The target is a GIY-YIG domain-containing protein from Hyphomicrobiales.

Target sequence: MSNLPFRPYTSVSPPTILWHGQSGVRYPFELWPIGTVFRDHPGVYIFCKPAANGNWDAVYIGETKSFQSRLTDGLAQHHQWVSIVHCGASHLCVMHVPGGLTLRERIETDLRRHIKTPCNLQ

Starting antibody Fv, each chain numbered sequentially: VH: QVQLQESGPGLVKPSETLSLTCTVSGGSLDYSILSWVRQPPGKGLEWIGYILSSGFTDYNPSLKSRLTISVDMSKSQFSLTLSSATAADTAVYYCARMELDEDGRETVYWGQGTLVTVSS VL: DIVMTQSPLSLPVTPGEPASISCRSSQSLLDSDGDNDLAWYLQKPGQSPQLLIYLGSNRASGVPDRFSGSGSGTDFTLKISRVEAEDVGVYYCMQYYDIPYTFGQGTRLEIK

Computed backbone of the complex, before any changes:
Amino acid sequence: MSNLPFRPYTSVSPPTILWHGQSGVRYPFELWPIGTVFRDHPGVYIFCKPAANGNWDAVYIGETKSFQSRLTDGLAQHHQWVSIVHCGASHLCVMHVPGGLTLRERIETDLRRHIKTPCNLQ
Amino acid sequence: QVQLQESGPGLVKPSETLSLTCTVSGGSLDYSILSWVRQPPGKGLEWIGYILSSGFTDYNPSLKSRLTISVDMSKSQFSLTLSSATAADTAVYYCARMELDEDGRETVYWGQGTLVTVSS
Amino acid sequence: DIVMTQSPLSLPVTPGEPASISCRSSQSLLDSDGDNDLAWYLQKPGQSPQLLIYLGSNRASGVPDRFSGSGSGTDFTLKISRVEAEDVGVYYCMQYYDIPYTFGQGTRLEIK
């Protein structure tokens, strides 16, 4: 009897959640459970939790050159991890952003200026 | 198989608006940087600006007051307008699309370029 | 604006020999991630630019390993270990550390 090299999946593509920046731009993020294995891609991420009527509350907004490093391998060492868990975050929104740190920081700032994160100590 | 093609008038009169469209085929515009770059005849490259599929833009400050970059996701197009054209705007205009491959490596696709001449 | 200065401006080479192009920025391109926000492009005669190197030293998808980028901060080098006839064209460094993104003036590589 041989082992199968691949198992079929029953998963559906992740939902898209729009987060608004102070600029008026609506950013499309993929919504994933915390614990998802992410690839080594750069981008912007939002820890979030469910809110009323299918909406989401942001808990923490950050950027990284590697989703894999920050949100998979190094998750428990995230500098805000204890606070993120205490605030009830259950999910991560991720948006891939190529082109280097400057663009990621500009997007992160645009989001942080509009989105309230009362639980995120700031 | 991703291809980009610039289109628009090759001749623009001074003080009028320079307008170009880049049509992208063979791939999604999601999560890519959509850029405009120009090259005056016989000279080097000058960055104009970019737009993300979300609509986020950054512009070269030297052009910002006259410049609009926009994206139409339904047509897989992004566009450039530059008002109050002068002879200094004569250049070959390139559109480009930067994205990440499966392994996180950068890949950039370019259009063939289109010459726009600003002249009476 | 960050000024990018290339040398040499003209580089005649014999096929099969190495080539080296220098790029210097007016300020450090080393970002807080520890990466250098510097790219190298090749524009072959009559063609659009193509990306060779990003983040100072990473080869773009499909770029042969005879191309390598090195350096940090303000001083960067593109090396071609063995020049081939298809490598002729103008090489540009570009910084994307800060807006506006800016290119060097170009280095024309020619076969002698």
């Amino acid at each position: 009897m041989s082992n199968l090299p691949f198992r079929p999946y029953t998963s559906v593509s992740p939902p898209t959640i729009l987060w608004h920046g102070q600029s008026g731009v609506r950013y499309p993020f993929e919504l994933w459970p915390i614990g998802t294995v992410f690839r080594d891609h750069p981008g912007v991420y939002i820890f979030c939790k469910p809110a009323a009527n299918g909406n989401w509350d942001a808990v923490y907004i950050g950027e990284t050159k590697s989703f894999q490093s920050r949100l998979t391998d190094g998750l428990a060492q995230h500098h805000q991890w204890v606070s993120i868990v205490h605030c009830g975050a259950s999910h991560l929104c991720v948006m891939h952003v190529p082109g280097g740190l400057t663009l990621r920081e500009r997007i992160e700032t645009d989001l942080r200026r509009h989105i309230k994160t009362p639980c995120n100590l700031q | 198989q991703v291809q980009l093609q610039e289109s628009g008038p090759g001749l623009v009169k001074p003080s009028e608006t320079l307008s170009l469209t880049c049509t992208v085929s063979g791939g999604s515009l999601d999560y890519s940087i959509l850029s405009w770059v120009r090259q005056p005849p016989g000279k080097g490259l000058e960055w104009i600006g970019y737009i993300l599929s979300s609509g986020f833009t950054d512009y070269n400050p030297s052009l910002k007051s006259r410049l609009t970059i926009s994206v139409d996701m339904s047509k897989s197009q992004f566009s450039l307008t530059l008002s109050s054209a002068t002879a200094a705007d004569t250049a070959v205009y390139y559109c480009a699309r930067m994205e990440l491959d499966e392994d996180g490596r950068e890949t950039v696709y370019w259009g063939q370029g289109t010459l726009v001449t600003v002249s009476s | 604006d960050i000024v990018m200065t290339q040398s040499p401006l003209s580089l005649p080479v014999t096929p099969g020999e190495p080539a080296s192009i220098s790029c210097r920025s007016s300020q450090s391109l080393l970002d807080s991630d520890g990466d250098n926000d510097l790219a190298w492009y090749l524009q072959k005669p009559g063609q659009s630019p193509q990306l060779l190197i990003y983040l100072g030293s990473n080869r773009a998808s499909g770029v042969p390993d005879r191309f390598s980028g090195s350096g940090s901060g303000t001083d960067f080098t593109l090396k071609i270990s063995r020049v081939e006839a298809e490598d002729v064209g103008v090489y540009y460094c570009m910084q994307y550390y800060d807006i506006p993104y800016t290119f060097g003036q170009g280095t024309r590589l020619e076969i002698k």

All structures and effects on binding described here are computed predictions, not laboratory measurements.

Step 1 is light-chain Tyr96→Met, in CDR-L3, where the tyrosine rests against target Gly99. The variant shows far poorer predicted binding. The model cannot place it reliably on the target, so there are no new contacts to read. Glycine leaves its backbone exposed, and a flat ring probably covers that surface better than a flexible methionine. The starting design remains the template, the best design so far and the base for the next swap.

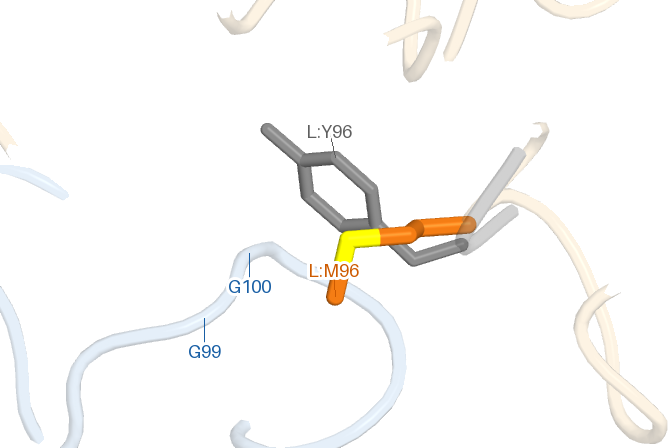
Light-chain Tyr96→Met beside target Gly99 and Gly100, with the old side chain gray, the new one orange and target residues blue. The close-ups each come from a single predicted structure, whose polar contacts are dashed; the text goes by what most predictions agree on, which may be fewer bonds.

Step 2 is heavy-chain Asp58→Glu, in CDR-H2. The aspartate lies against target Arg106 and forms a salt bridge with it. Predicted binding after this swap is about unchanged. Glutamate keeps both interactions, which suggests that the long arginine can accommodate an acid of either length. The template keeps Asp58.

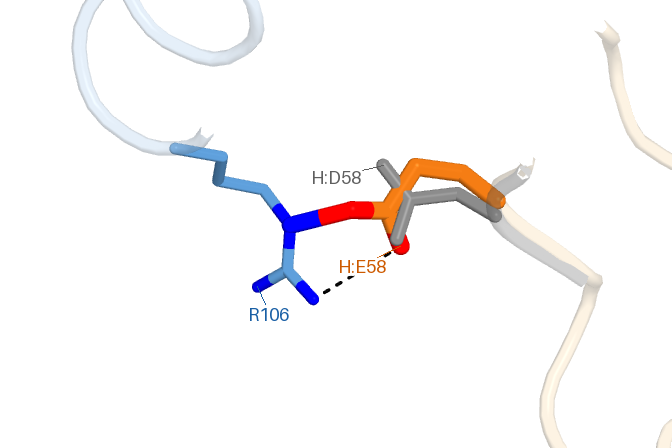
Heavy-chain Asp58→Glu with target Arg106.

Step 3, light-chain Asp35→Asn, changes a CDR-L1 residue that forms a salt bridge with target Lys65. By the model's reckoning, the variant binds about as well as the template. The neutral asparagine only grazes the lysine, so this charge pair seems to contribute little. The swap is not carried forward.

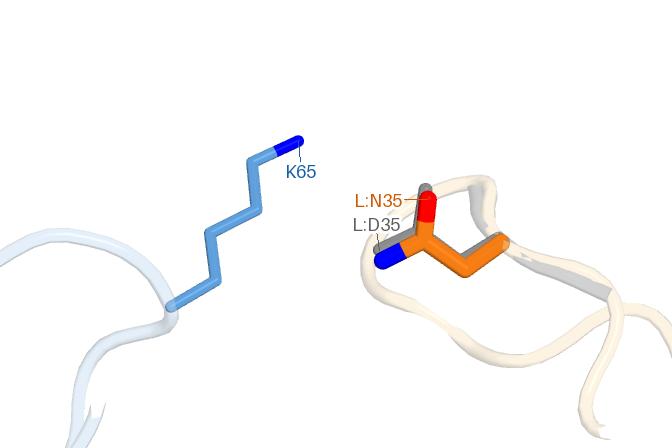
Light-chain Asp35→Asn with target Lys65.

Step 4 is light-chain Ile99→Asn, in CDR-L3, where the isoleucine leans on target Arg106. The variant shows much poorer predicted binding, and no dependable model of the complex emerges. A plausible reading is that isoleucine gives the arginine's hydrocarbon stem a nonpolar support that asparagine cannot offer. Ile99 stays in the template.

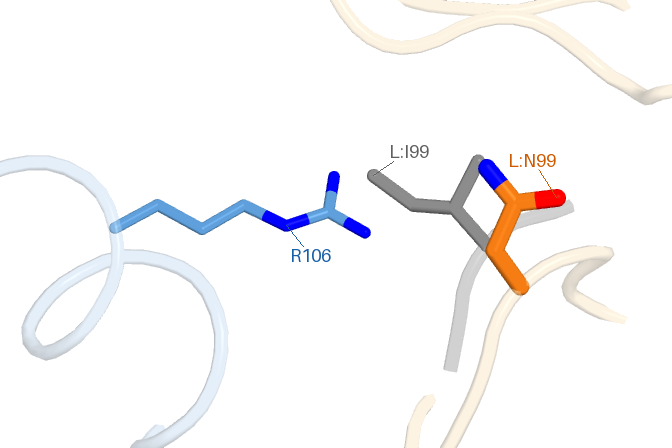
Light-chain Ile99→Asn with target Arg106.

Step 5 is light-chain Tyr97→Lys, at a CDR-L3 position joined to target Thr102 by a backbone hydrogen bond. Predicted binding after this swap is improved. Lysine retains the same bond, so the contacts do not explain the gain. The Lys97 variant becomes the template.

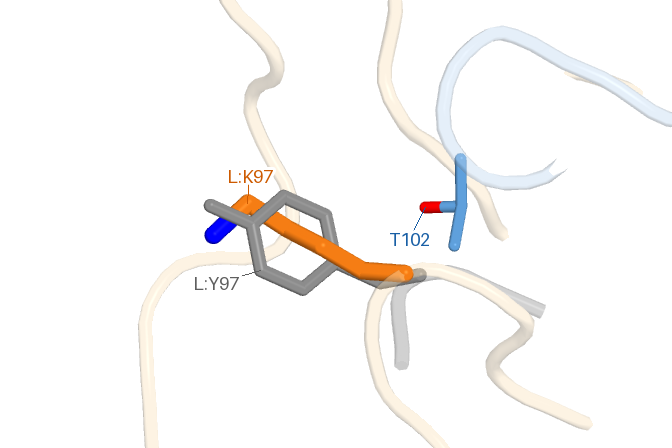
Light-chain Tyr97→Lys with target Thr102.

Step 6, heavy-chain Asp58→Lys, returns to the aspartate that touches and pairs with target Arg106. The model rates this variant a far weaker binder than the template and finds no trustworthy arrangement for the complex. The likely cause is that an attraction gives way to repulsion between two positive charges. Since glutamate is tolerated here, charge appears to matter more than length. The template keeps Asp58.

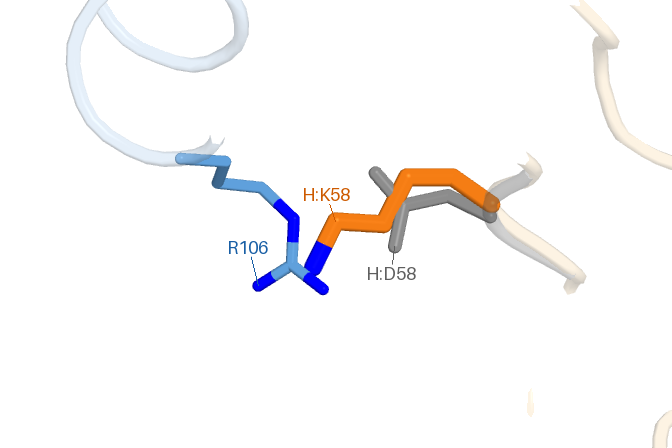
Heavy-chain Asp58→Lys, laid onto the earlier design's pose, with target Arg106.

Step 7 is heavy-chain Asp101→Glu, in CDR-H3. In the current template, the aspartate only brushes target Pro5 and His41. The variant shows essentially unchanged predicted binding, and glutamate just skims target His41. Elsewhere, heavy-chain Leu100 and Glu102 engage that histidine and heavy-chain Leu52 meets target Ile107, while heavy-chain Tyr31 leaves target Phe6. The acid is probably too peripheral for its length to matter, and the swap is dropped.

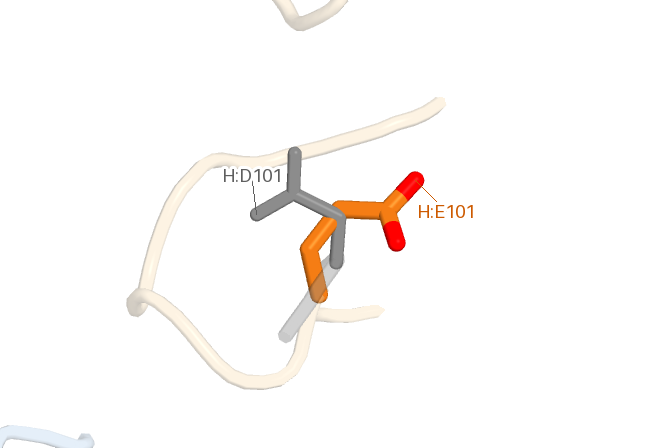
Heavy-chain Asp101→Glu, with no target residue near enough to be drawn.

Step 8 is heavy-chain Glu102→His, next along the loop, where the glutamate has only glancing contact with target Asn3, Pro5 and His41. Computed binding after the swap is about the same. Histidine sits just as loosely, near target Arg39 and His41. Heavy-chain Leu52 again reaches target Ile107, and heavy-chain Leu100 loses target His96. Neither side chain at position 102 seems to anchor the loop, and the template stands.

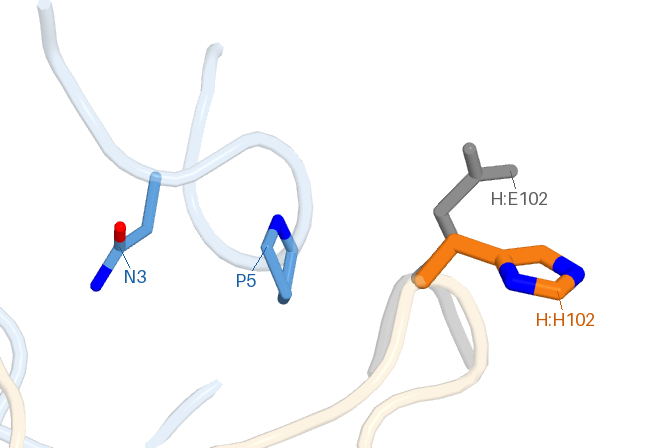
Heavy-chain Glu102→His with target Asn3 and Pro5.

Step 9 is heavy-chain Ser54→Ala, in CDR-H2. The serine lightly touches the target strand running from Val25 to Pro28. By the model's reckoning, the variant is a stronger binder than the template. Alanine settles against target Tyr27, and a methyl group may suit that ring better than a hydroxyl that prefers water.

Wider shifts may also help. Heavy-chain Leu52 and Met98 gain contact with target Ile107 and Pro98 respectively, and heavy-chain Glu106 hydrogen-bonds to the backbone of target Gly99. Meanwhile, heavy-chain Tyr31 and Leu100 part from target Phe6 and His96. Ala54 joins light-chain Lys97 in the template.

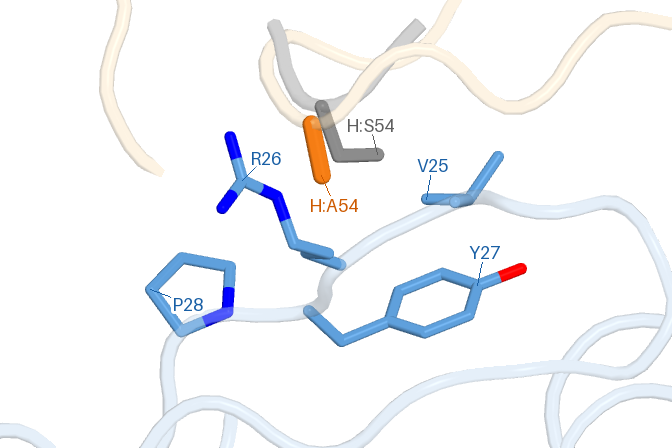
Heavy-chain Ser54→Ala with target Val25, Arg26, Tyr27 and Pro28.

Step 10 is light-chain Ser32→Asn, in CDR-L1, where the serine just reaches Leu101 and Glu105 on a target helix. The variant shows about the same predicted binding. Asparagine stays at the fringe of the same residues, which probably explains the indifference, although heavy-chain Leu100 regains target His96. The template keeps Ser32.

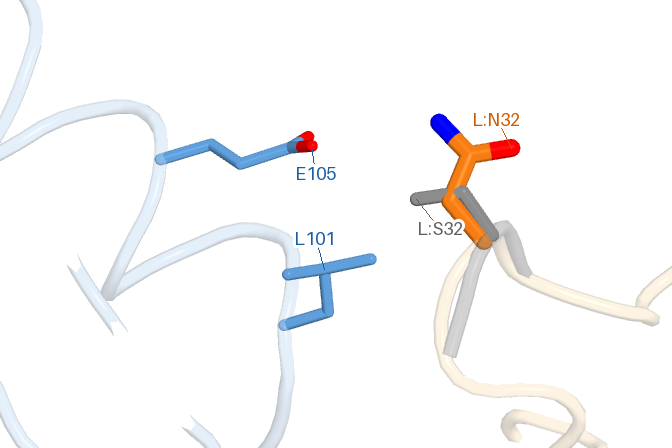
Light-chain Ser32→Asn with target Leu101 and Glu105.

Step 11, heavy-chain Leu100→Val, shortens a CDR-H3 side chain that rests on target Pro42 and Pro98. Predicted binding afterwards is roughly unchanged. Valine lies against target His96 instead, and heavy-chain Glu106 loses its hydrogen bond to target Gly99. This patch seems to offer more than one seat for a nonpolar side chain. The swap is not kept.

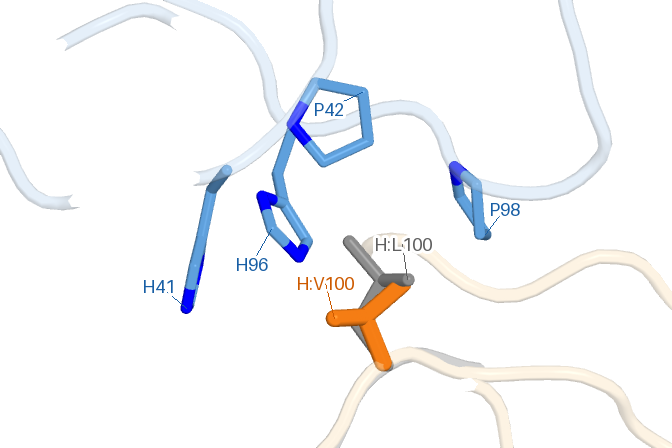
Heavy-chain Leu100→Val with target His41, Pro42, His96 and Pro98.

Step 12 is heavy-chain Phe56→Leu, in CDR-H2. The ring spans target Tyr27 on the strand and Leu103, Arg106 and Asp110 on the helix. The model judges the variant a stronger binder than the template. Leucine contacts target Val25 and Arg106, and neighbouring heavy-chain Thr57 gains a backbone hydrogen bond to that arginine. The smaller side chain may let the loop fit more closely, outweighing the ring's broader reach. Leu56 enters the template.

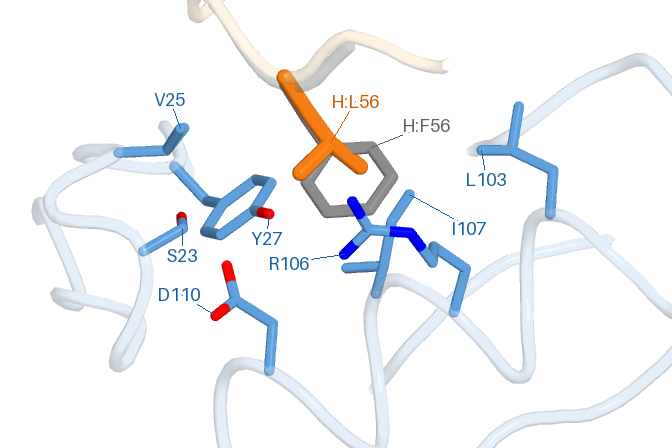
Heavy-chain Phe56→Leu among target residues including Val25, Tyr27, Leu103, Arg106 and Asp110.

Step 13 is light-chain Asp31→Phe, in CDR-L1, where the aspartate sits against target Leu101. The variant shows poorer predicted binding. Phenylalanine touches the same leucine, light-chain Asp37 gains a hydrogen bond to target Thr102, and light-chain Asp33 is no longer close to the like charge of target Glu63. These changes look favourable, so they do not account for the loss. Perhaps the loop depends on a small or acidic residue here. Asp31 stays in the template.

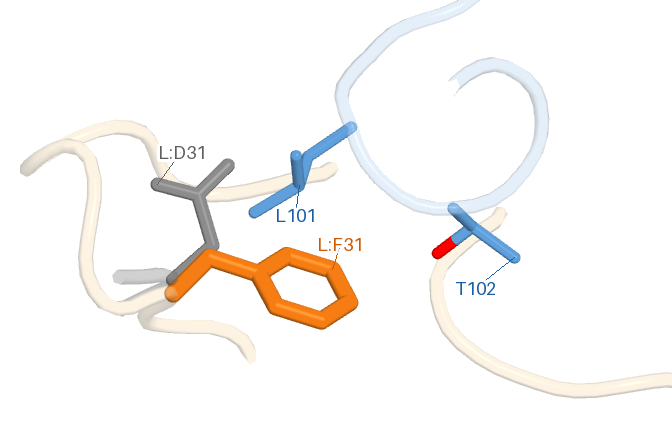
Light-chain Asp31→Phe with target Leu101 and Thr102.

Step 14 repeats heavy-chain Asp58→Glu, now with Ala54 and Leu56 in the same loop. The aspartate still forms its salt bridge with target Arg106. Predicted binding after the swap is again about unchanged. Glutamate preserves the bridge and adds packing against the arginine, supporting the inference that the negative charge is what counts. The template keeps Asp58.

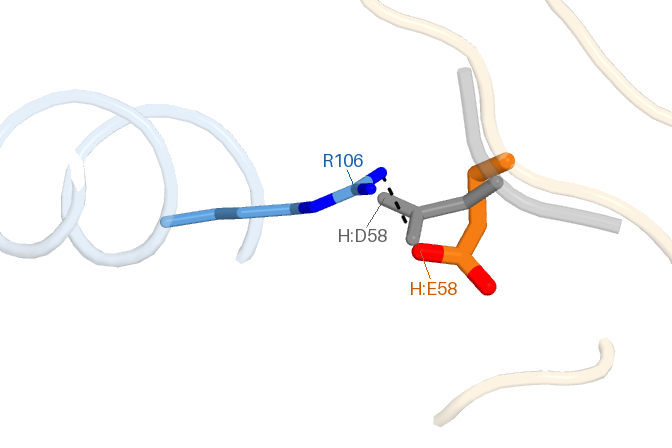
Heavy-chain Asp58→Glu with target Arg106.

The best design overall carries heavy-chain Ser54→Ala + heavy-chain Phe56→Leu + light-chain Tyr97→Lys. It is predicted to bind far better than the starting design, and its interface is modelled with confidence.

Final sequence: VH: QVQLQESGPGLVKPSETLSLTCTVSGGSLDYSILSWVRQPPGKGLEWIGYILSAGLTDYNPSLKSRLTISVDMSKSQFSLTLSSATAADTAVYYCARMELDEDGRETVYWGQGTLVTVSS VL: DIVMTQSPLSLPVTPGEPASISCRSSQSLLDSDGDNDLAWYLQKPGQSPQLLIYLGSNRASGVPDRFSGSGSGTDFTLKISRVEAEDVGVYYCMQYKDIPYTFGQGTRLEIK

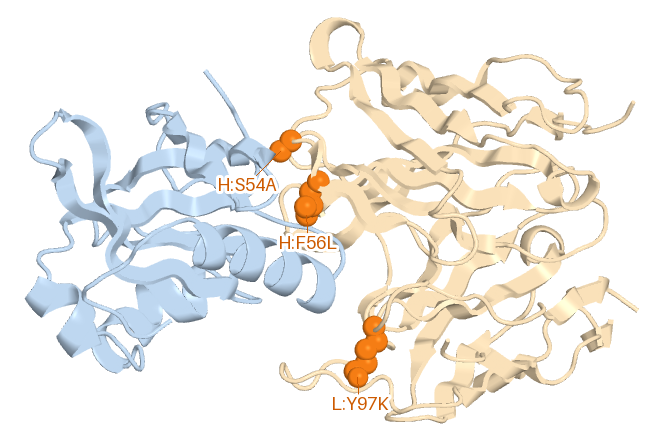
The whole final complex, with the target pale blue, the binder pale orange and the side chains that differ from the start shown as orange spheres.

The predictions favour a binder that surrounds target Arg106 with both charge and nonpolar support. That means an acid of either length at heavy-chain 58, leucine at heavy-chain 56, a backbone hydrogen bond from heavy-chain Thr57, and light-chain Ile99, which touches the arginine in the starting design. Beside these, alanine is preferred to serine at heavy-chain 54, facing target Tyr27. In CDR-L3, the model favours the Tyr96 ring over target Gly99 and, for unclear reasons, lysine at light-chain 97.

Heavy-chain Tyr31, Ile33, Tyr50, Leu52 and Met98 supply further packing around target His96, Pro98, Leu103 and Ile107, and light-chain Asp33 pairs with target Arg104, though no swap tests these positions. Heavy-chain 100 to 102 and light-chain 32 and 35 accept the swaps tried with no clear gain. The predictions argue most strongly against a positive charge at heavy-chain 58, methionine in place of the ring at light-chain 96, and polar asparagine at light-chain 99. They also disfavour phenylalanine at light-chain 31, even though it faces a target leucine.